Antibody edits against a DUF4143 domain-containing protein

Target, DUF4143 domain-containing protein from Cyclonatronum: MKKATPSQKKVLSQLIFIESFNTLMSETGLQRGELRDDLIQLINADFIHVFEPATFRQVYAYDSDRLDLFCFRATSRGLAQR
Starting antibody Fv, with heavy chain (HC) and light chain (LC) each numbered sequentially: VH: EVQLVESGGGVVQPGRSLRLSCAASEFTDRLIVDHWVRQAPGKGLEWVALISLIGGVKYYADSVKGRFTISRDNSKNTLYLQMNSLRAEDTAVYYCARTEFDRIDPVDGMEVWGQGTTVTVSS VL: EIVMTQSPAFMSATPGDKVNISCKASQDISKALNWYQQKPGEAAIFIIQEASKRRPGISPRFSGSGYGTDFTLTINNIESEDAAYYFCLQNDKSPFTFGGGTKVEIK

Computed backbone of the complex, before any changes:
């Protein structure tokens, strides 16, 4: 992915600080499937990172169908796409 | 620094229910994870449950799953543990503890602890 | 669940000693290992995170090491105020699990 889509830019704007899947859904107005697909593409582009909410540690392996169990934060590269 | 104070302990018969509370002295805009940890008389520490304010995630020890429910009322800044179907082996001091996210010096463990509240389950 | 095995269960030390406490995990937890100190009748104090990172305010006499399954807490120049129970905790996977604890007494 060379450039973030408009929906992905909405997501990135919410990820200056670490945020949960549910907060992203409410703040962006995206439906669950739209948000999941945007997050997957943003993760694969290294525009956001994934964090375990119980310890705040970055994770590198996760079930992409259960992104609702995680939180996220934009990287410097991701923030530049806003 | 936030202080945590547990309450609601007591003596109850097996099969009964009890709800513990943990009041925090300060509100915070930081991300937190709240835990319950227990210690049976003369025994070691046992992690019981956590709730993360991120995503409403809850995890439980196998020994309490299905019987205990962790929850939080953010407007009252209070953590709860609902304990149903109590057993003699649930007899312990129950501590609440907190992990508070610090972006500069990330913390992944229980930095703040309460003083504990005692639960005794006996006939 | 991941079983954490601590040894020894009990030790007695003389002031100035170097003390090692072992914690072994039943599976690889990388460095997701905390150490806690608990004095009788008190709540625990968080001393080491991620196997080796000392918490602010904790004496440099405390250090931790290990990765994977074998971990060690070391207390250099042990002092009388270090008499306590010591517990490891893994936080790699829920449910989080404590080791059985090590009681340290000072002669």
């Amino acid at each position: 992915m060379k450039k973030a889509t408009p929906s992905q830019k909405k997501v990135l704007s919410q990820l200056i600080f670490i945020e949960s899947f549910n907060t992203l859904m409410s703040e962006t107005g995206l439906q669950r499937g739209e948000l999941r697909d945007d997050l997957i593409q943003l993760i694969n582009a290294d525009f956001i990172h994934v964090f375990e909410p119980a310890t705040f540690r970055q994770v590198y392996a996760y079930d992409s169908d259960r992104l609702d169990l995680f939180c996220f934060r934009a990287t410097s590269r991701g923030l530049a796409q806003r | 620094e936030v202080q945590l104070v547990e309450s609601g302990g007591g003596v109850v018969q097996p099969g009964r229910s009890l709800r513990l509370s943990c009041a925090a002295s300060e509100f915070t805009d930081r991300l937190i994870v709240d835990h319950w940890v227990r210690q049976a008389p003369g025994k070691g520490l046992e992690w019981v449950a956590l709730i993360s304010l991120i995503g409403g995630v809850k995890y439980y020890a196998d020994s309490v799953k299905g019987r205990f429910t962790i929850s939080r009322d953010n407007s009252k800044n209070t953590l709860y543990l609902q304990m149903n179907s109590l057993r003699a082996e649930d007899t312990a001091v129950y501590y609440c503890a907190r992990t508070e996210f610090d972006r500069i010096d990330p913390v992944d463990g229980m930095e703040v602890w309460g003083q504990g509240t005692t639960v005794t389950v006996s006939s | 669940e991941i079983v954490m095995t601590q040894s020894p269960a009990f030790m007695s030390a003389t002031p100035g000693d170097k003390v090692n406490i072992s914690c072994k995990a039943s599976q690889d937890i990388s460095k997701a290992l905390n150490w806690y100190q608990q004095k009788p009748g008190e709540a625990a104090i968080f001393i080491i995170q991620e196997a080796s990172k000392r918490r602010p305010g904790i004496s440099p006499r405390f250090s931790g090491s290990g990765y994977g399954t074998d971990f060690t807490l070391t207390i250099n120049n042990i002092e009388s105020e270090d008499a306590a129970y010591y517990f490891c905790l893994q936080n790699d996977k829920s449910p989080f699990t404590f080791g059985g604890g090590t009681k340290v007494e000072i002669k």
No laboratory measurement stands behind this page: the structures and the rankings alike are computed, so every statement about binding is a prediction.

1. In CDR-H1, what does the HC edit V33Y do to the parent, meaning the best design so far?
Prediction: The V33Y mutant ranks lower, and the parent stays as it is. HC Val33 packs against target Ala54 and Phe56. With Tyr33 in its place, the model cannot settle how the side chain sits. A likely reason is size: Tyr is much larger than Val and may not fit the space that Val fills.

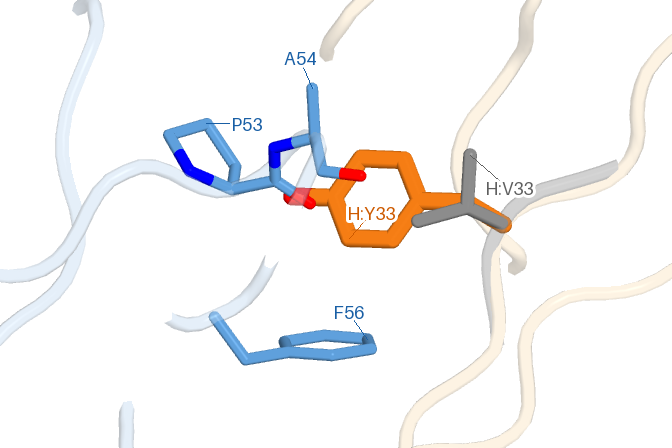
Close-up of HC V33Y laid onto the parent's pose, near target Pro53, Ala54 and Phe56, with the old side chain gray, the new one orange and the target residues blue. The close-ups each come from a single predicted structure, whose polar contacts are dashed; the text follows the consensus of the predictions, so the two can differ.

2. HC Gly55 sits in CDR-H2. What follows from the edit G55V?
Prediction: G55V ranks far higher and becomes the new parent. Gly55 only grazes target Ser20 and Asn22, whereas Val55 packs against target Pro53 and Leu69. Nearby, HC Ile54 trades target Ser20 for Glu19, and HC Arg103 gains contact with target Phe17. The gain probably comes from placing a hydrophobic side chain beside hydrophobic target residues, where Gly has none to offer.

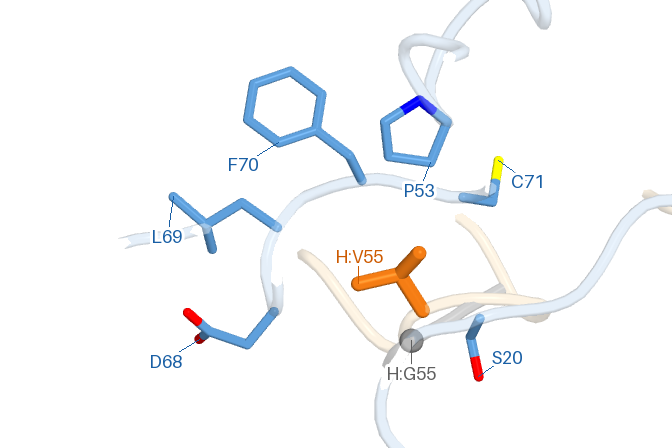
Close-up of HC G55V, near target Ser20, Pro53, Asp68, Leu69, Phe70 and Cys71.

3. What if three loops change at once, with HC I32V in CDR-H1, HC V57P in CDR-H2 and LC D92S in CDR-L3?
Prediction: The I32V/V57P/D92S mutant ranks far lower, so none of these edits is kept. In the parent, HC Val57 packs against target Pro53, while HC Ile32 and LC Asp92 make only light contact, with target Phe56 and Arg57 respectively. None of the three replacements has a dependable position in the model. Pro57 is a plausible culprit, since proline restricts the backbone, but the trial cannot separate the edits.

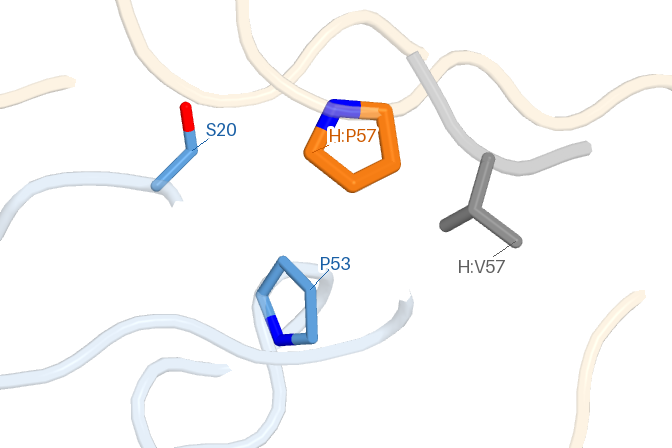
Close-up of HC V57P, near target Ser20 and Pro53.

4. How does the parent respond to HC I32E in CDR-H1, HC F101S in CDR-H3 and LC E50K in CDR-L2, made together?
Prediction: The I32E/F101S/E50K mutant ranks level with the parent and is not carried forward. HC Phe101 packs against target Phe56, and Ser101 merely brushes it. HC Ile32 and LC Glu50 had slight contacts, with target Phe56 and Arg57, and their replacements hold none steadily. Meanwhile HC Pro106 gains packing on target Phe56, and HC Arg103 no longer crowds the like-charged target Arg73. Those changes may offset the lost aromatic contact.

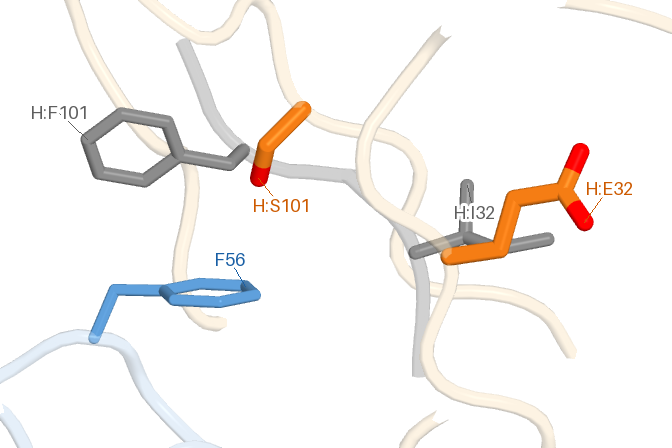
Close-up of HC F101S and I32E, near target Phe56.

5. HC Ser52, in CDR-H2, lies against target Pro53. What does the edit S52L change?
Prediction: S52L ranks far lower, and the parent keeps Ser52. The Ser side chain packs on target Pro53 and hydrogen-bonds to its backbone. Leu52 cannot make that bond, and the model finds no reliable place for it. The more likely problem is bulk, as Leu is considerably larger than Ser.

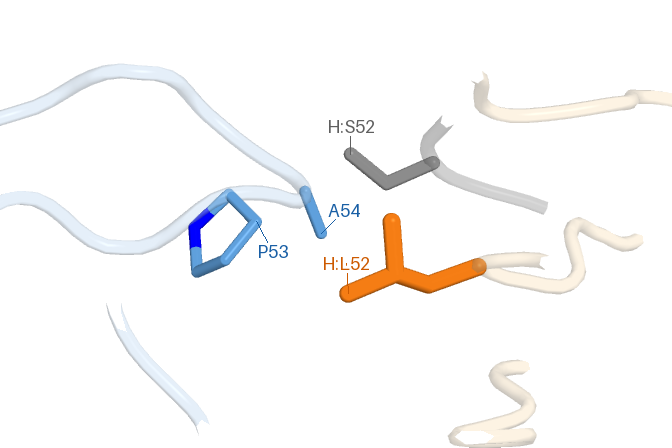
Close-up of HC S52L, near target Pro53 and Ala54.

6. What happens in CDR-H2 when HC Leu50 takes the edit L50S?
Prediction: L50S ranks far lower and is dropped. Leu50 packs against target Ala54, a contact Ser50 does not hold. HC Tyr59 picks up target Glu52, and HC Arg103 moves out of its unfavorable closeness to target Arg73, yet neither change rescues the mutant. Ser is probably too small and too polar to replace Leu's hydrophobic contact.

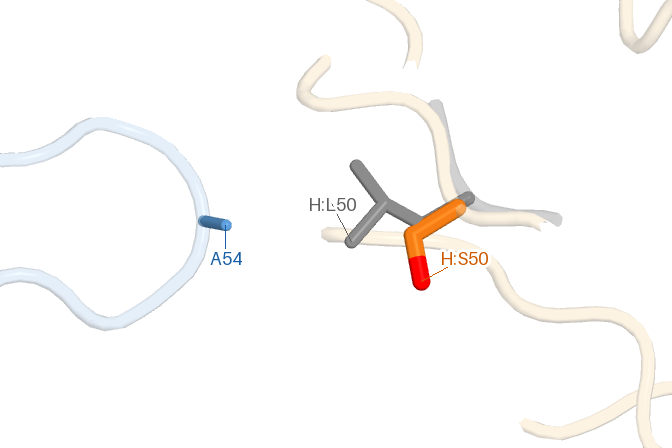
Close-up of HC L50S, near target Ala54.

7. What is the effect of HC S52A in CDR-H2, HC M110K in CDR-H3 and LC N91D in CDR-L3, taken together?
Prediction: The S52A/M110K/N91D mutant ranks higher, and all three edits pass into the new parent. HC Ala52 still packs on target Pro53 but gives up the hydrogen bond, and HC residue 110 has no steady target contact before or after. LC Asn91 packs on target Thr55 and bonds to Arg57 through both backbone and side chain; Asp91 keeps the packing and the backbone bond, and its side chain now forms a salt bridge with Arg57. Elsewhere, HC Phe101 gains target Thr55, HC Ile104 gains Phe17, and HC Arg103 leaves Arg73 to pair with Glu19, while HC Val33 loses Phe56 and HC Asp108 loses Thr55. A negative charge facing Arg57 is a sensible reason for the gain, though no single edit is shown to cause it.

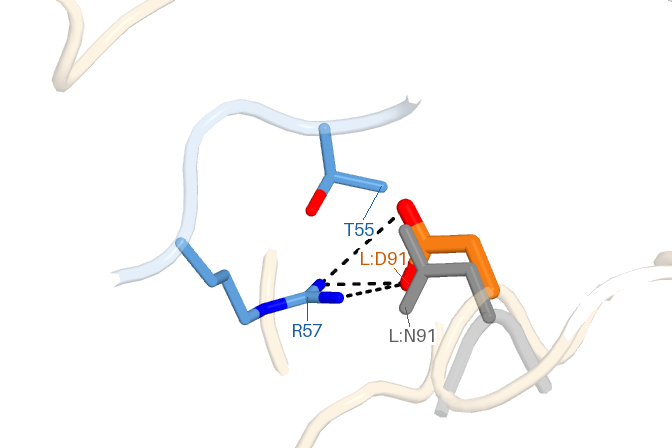
Close-up of LC N91D, near target Thr55 and Arg57.

8. Does the LC edit A32W, in CDR-L1, alter the ranking?
Prediction: A32W leaves it essentially unchanged, and Ala32 stays. Ala32 lightly touches target Arg57, while Trp32 packs against it. HC Val33 also regains target Phe56, but LC Glu50 loses its salt bridge with Arg57. The new packing and the lost charge pairing may roughly cancel.

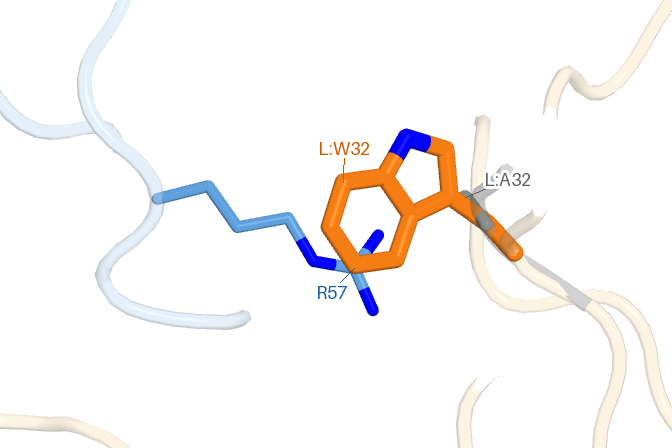
Close-up of LC A32W, near target Arg57.

9. What do the HC edits V33F, in CDR-H1, and V55E, in CDR-H2, do as a pair?
Prediction: The V33F/V55E mutant ranks far lower, leaving the parent in place. Val33 packs on target Ala54, and Val55 on target Pro53 and Leu69. Neither Phe33 nor Glu55 can be positioned with confidence. A charged Glu is probably a poor match for the hydrophobic surface that Val55 covers, but Phe33 may share the blame.

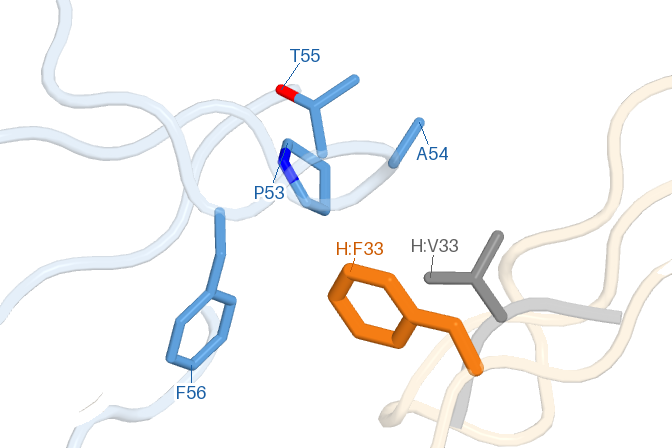
Close-up of HC V33F, near target Pro53, Ala54, Thr55 and Phe56.

10. How much depends on LC Glu50, in CDR-L2, when the edit is E50K alone?
Prediction: Little, it seems: E50K ranks about level with the parent, which keeps Glu50. Glu50 forms a salt bridge with target Arg57, and Lys50, with the opposite charge, makes no steady contact. LC Asp91 still pairs with the same Arg57, which may be why the loss costs so little.

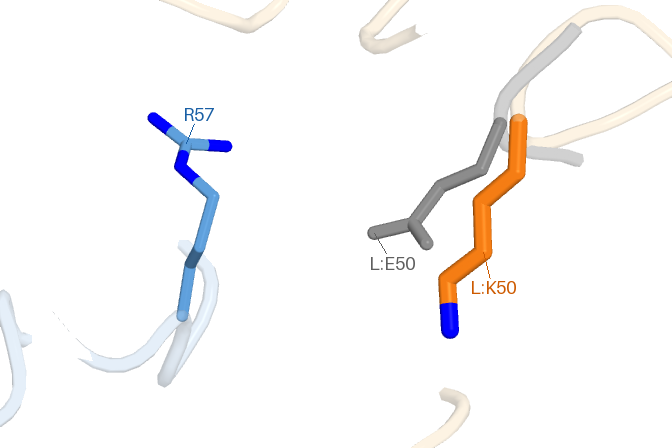
Close-up of LC E50K, near target Arg57.

11. HC Ile104 is in CDR-H3. What does the edit I104L bring?
Prediction: I104L makes no real difference to the ranking, so Ile104 remains. Both residues pack against target Phe17, and both form a hydrogen bond from their own backbone to target Arg73. Ile and Leu are similar in size and equally hydrophobic, which fits the even result.

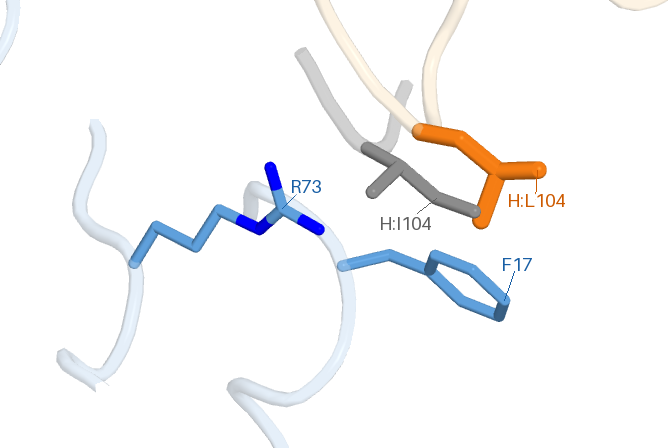
Close-up of HC I104L, near target Phe17 and Arg73.

12. What does the LC edit D92Y do in CDR-L3?
Prediction: D92Y comes out on a par with the parent and is not adopted. Asp92 and Tyr92 each make only a light contact with target Arg57. The residue probably sits too far to the side for its charge or its aromatic ring to matter much.

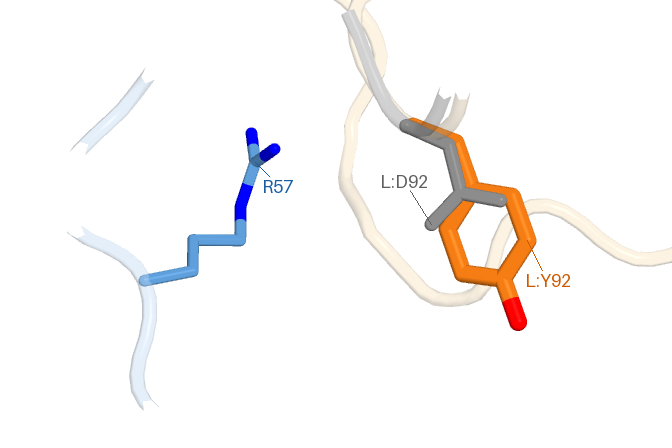
Close-up of LC D92Y, near target Arg57.

13. What changes when HC Leu31, in CDR-H1, takes the edit L31Q?
Prediction: The ranking barely moves with L31Q, and Leu31 is retained. Leu31 packs on target Ile18 and Phe56; Gln31 keeps Phe56 but loses Ile18. HC Pro106 takes up contact with Ile18, and HC Ile54 gains target Pro53. These neighbors may make up for the lost hydrophobic contact.

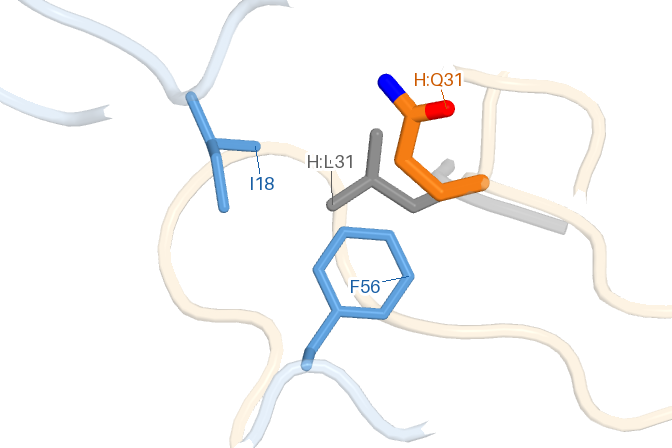
Close-up of HC L31Q, near target Ile18 and Phe56.

14. What is the result of three LC edits, E50K in CDR-L2 with D91G and S94G in CDR-L3?
Prediction: The E50K/D91G/S94G mutant ranks lower, and the parent is unchanged. Glu50 and Asp91 both form salt bridges with target Arg57, and both are lost. Gly91 also gives up the backbone bond to Arg57 and only skims target Thr55. Residue 94 has no steady contact either way, and LC Asp92 gains a salt bridge with Arg57. Since E50K alone ranks level, losing the acid at 91 is the likelier cause, though S94G is not ruled out.

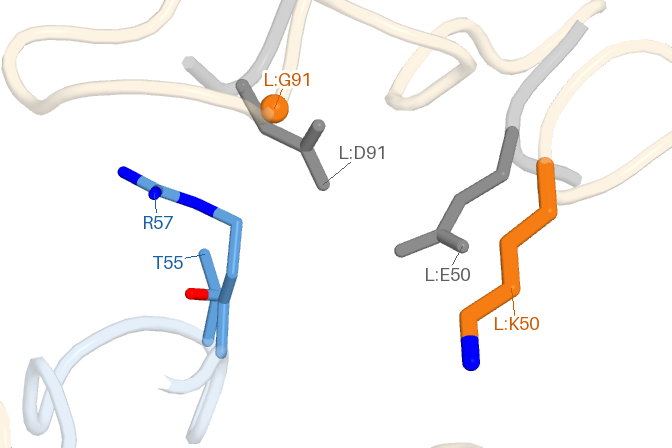
Close-up of LC D91G and E50K, near target Thr55 and Arg57.

15. How does the parent fare with HC A52S and V55G in CDR-H2 and V107P in CDR-H3?
Prediction: The A52S/V55G/V107P mutant ranks lower and is set aside. Ser52 packs on target Pro53 and regains the side-chain hydrogen bond to its backbone. Gly55, however, loses Val55's packing on target Pro53 and Leu69 and only grazes Ser20 and Asn22. Residue 107 makes no steady contact before or after. HC Ile54 gains Ser20 and Pro53, and HC Val57 gains Pro53. The missing hydrophobic side chain at 55 is the likeliest reason, but the edits were not separated.

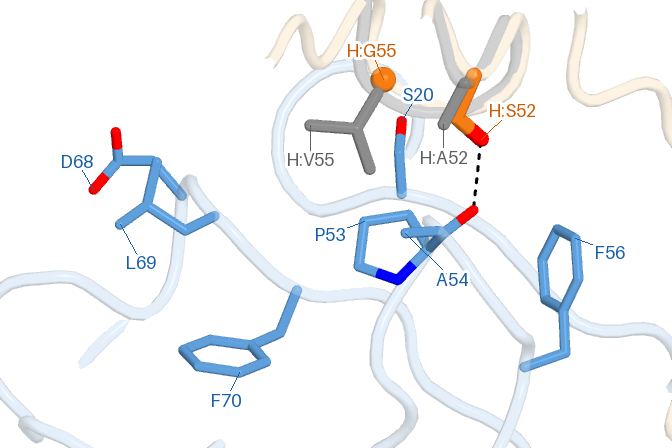
Close-up of HC V55G and A52S, near target Ser20, Pro53, Ala54, Phe56, Asp68, Leu69 and Phe70.

16. HC Ile54 sits in CDR-H2. What does the edit I54Q do?
Prediction: I54Q ranks lower, and the parent keeps Ile54. Ile54 packs on target Ile18, Glu19 and Phe56, and its backbone hydrogen-bonds to target Ser20. Gln54 holds none of these and packs on target Cys71 instead. A polar side chain is probably a weaker partner for Ile18 and Phe56.

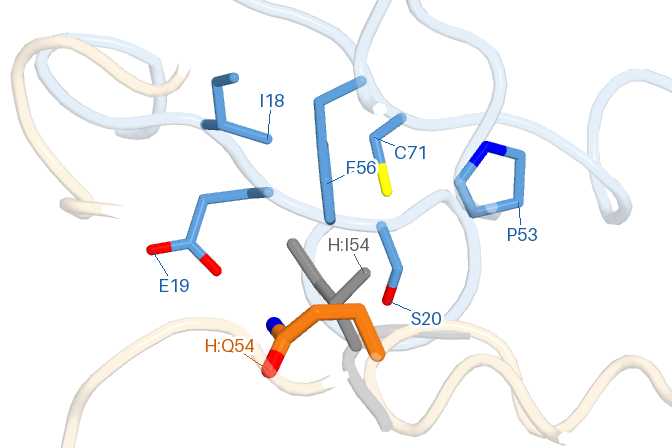
Close-up of HC I54Q, near target Ile18, Glu19, Ser20, Pro53, Phe56 and Cys71.

17. What do HC L53V, in CDR-H2, and HC I104P, in CDR-H3, do together?
Prediction: The L53V/I104P mutant ranks higher, and both edits enter the new parent. Residue 53 has no steady target contact as Leu or as Val. Pro104 keeps Ile104's packing on target Phe17 and the backbone bond to Arg73, while HC Pro106 gains target Ile18. These contacts explain the gain only in part; proline's stiffness may help hold the loop, but the two edits were never tested apart.

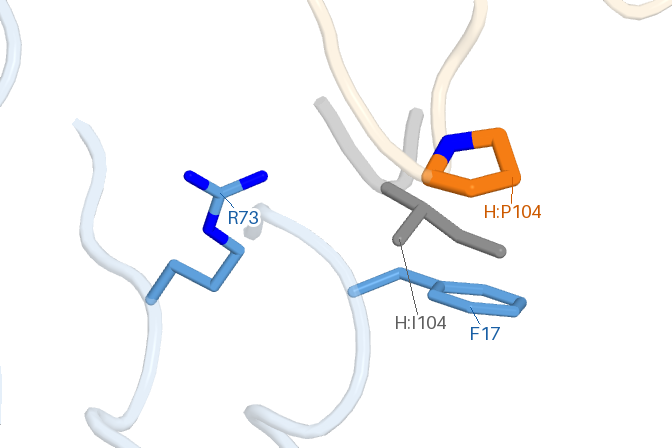
Close-up of HC I104P, near target Phe17 and Arg73.

Which design is the overall best? It is this last mutant, which carries HC S52A/L53V/G55V/I104P/M110K and LC N91D and is predicted to rank far above the start.
Final design: VH: EVQLVESGGGVVQPGRSLRLSCAASEFTDRLIVDHWVRQAPGKGLEWVALIAVIVGVKYYADSVKGRFTISRDNSKNTLYLQMNSLRAEDTAVYYCARTEFDRPDPVDGKEVWGQGTTVTVSS VL: EIVMTQSPAFMSATPGDKVNISCKASQDISKALNWYQQKPGEAAIFIIQEASKRRPGISPRFSGSGYGTDFTLTINNIESEDAAYYFCLQDDKSPFTFGGGTKVEIK

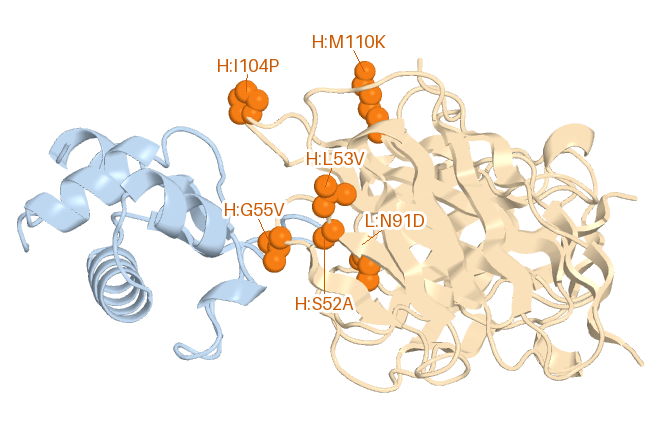
The whole final complex, target pale blue and binder pale orange, with the side chains that differ from the start shown as orange spheres.

What does this target want from a binder? The predictions favor a snug hydrophobic CDR-H2. HC position 50 wants Leu against target Ala54, position 54 wants Ile against Ile18 and Phe56, and position 55 wants Val against Pro53 and Leu69. Gly at 55 is clearly weaker, and Glu there appears only in a failing pair. Position 52 should stay small: Ser and Ala both appear in well-ranked designs, while Leu does badly. In CDR-H1, position 33 favors Val; Tyr ranks lower alone, and Phe does so alongside V55E.

Charge matters at the edges. LC position 91 appears to want an acid facing target Arg57, although Asp was gained and lost only in combination with other edits. In the final model, HC Arg103 pairs with target Glu19 and HC Asp105 with Arg73, but neither was varied. HC position 104 accepts Ile or Leu equally, and Pro comes with a gain shared with L53V. HC position 31 and LC positions 32, 50 and 92 tolerate the single changes tried, so they offer freedom rather than leverage. What to avoid is bulk at HC 33 and 52, polar side chains at HC 50 and 54, and, more tentatively, proline at HC 57.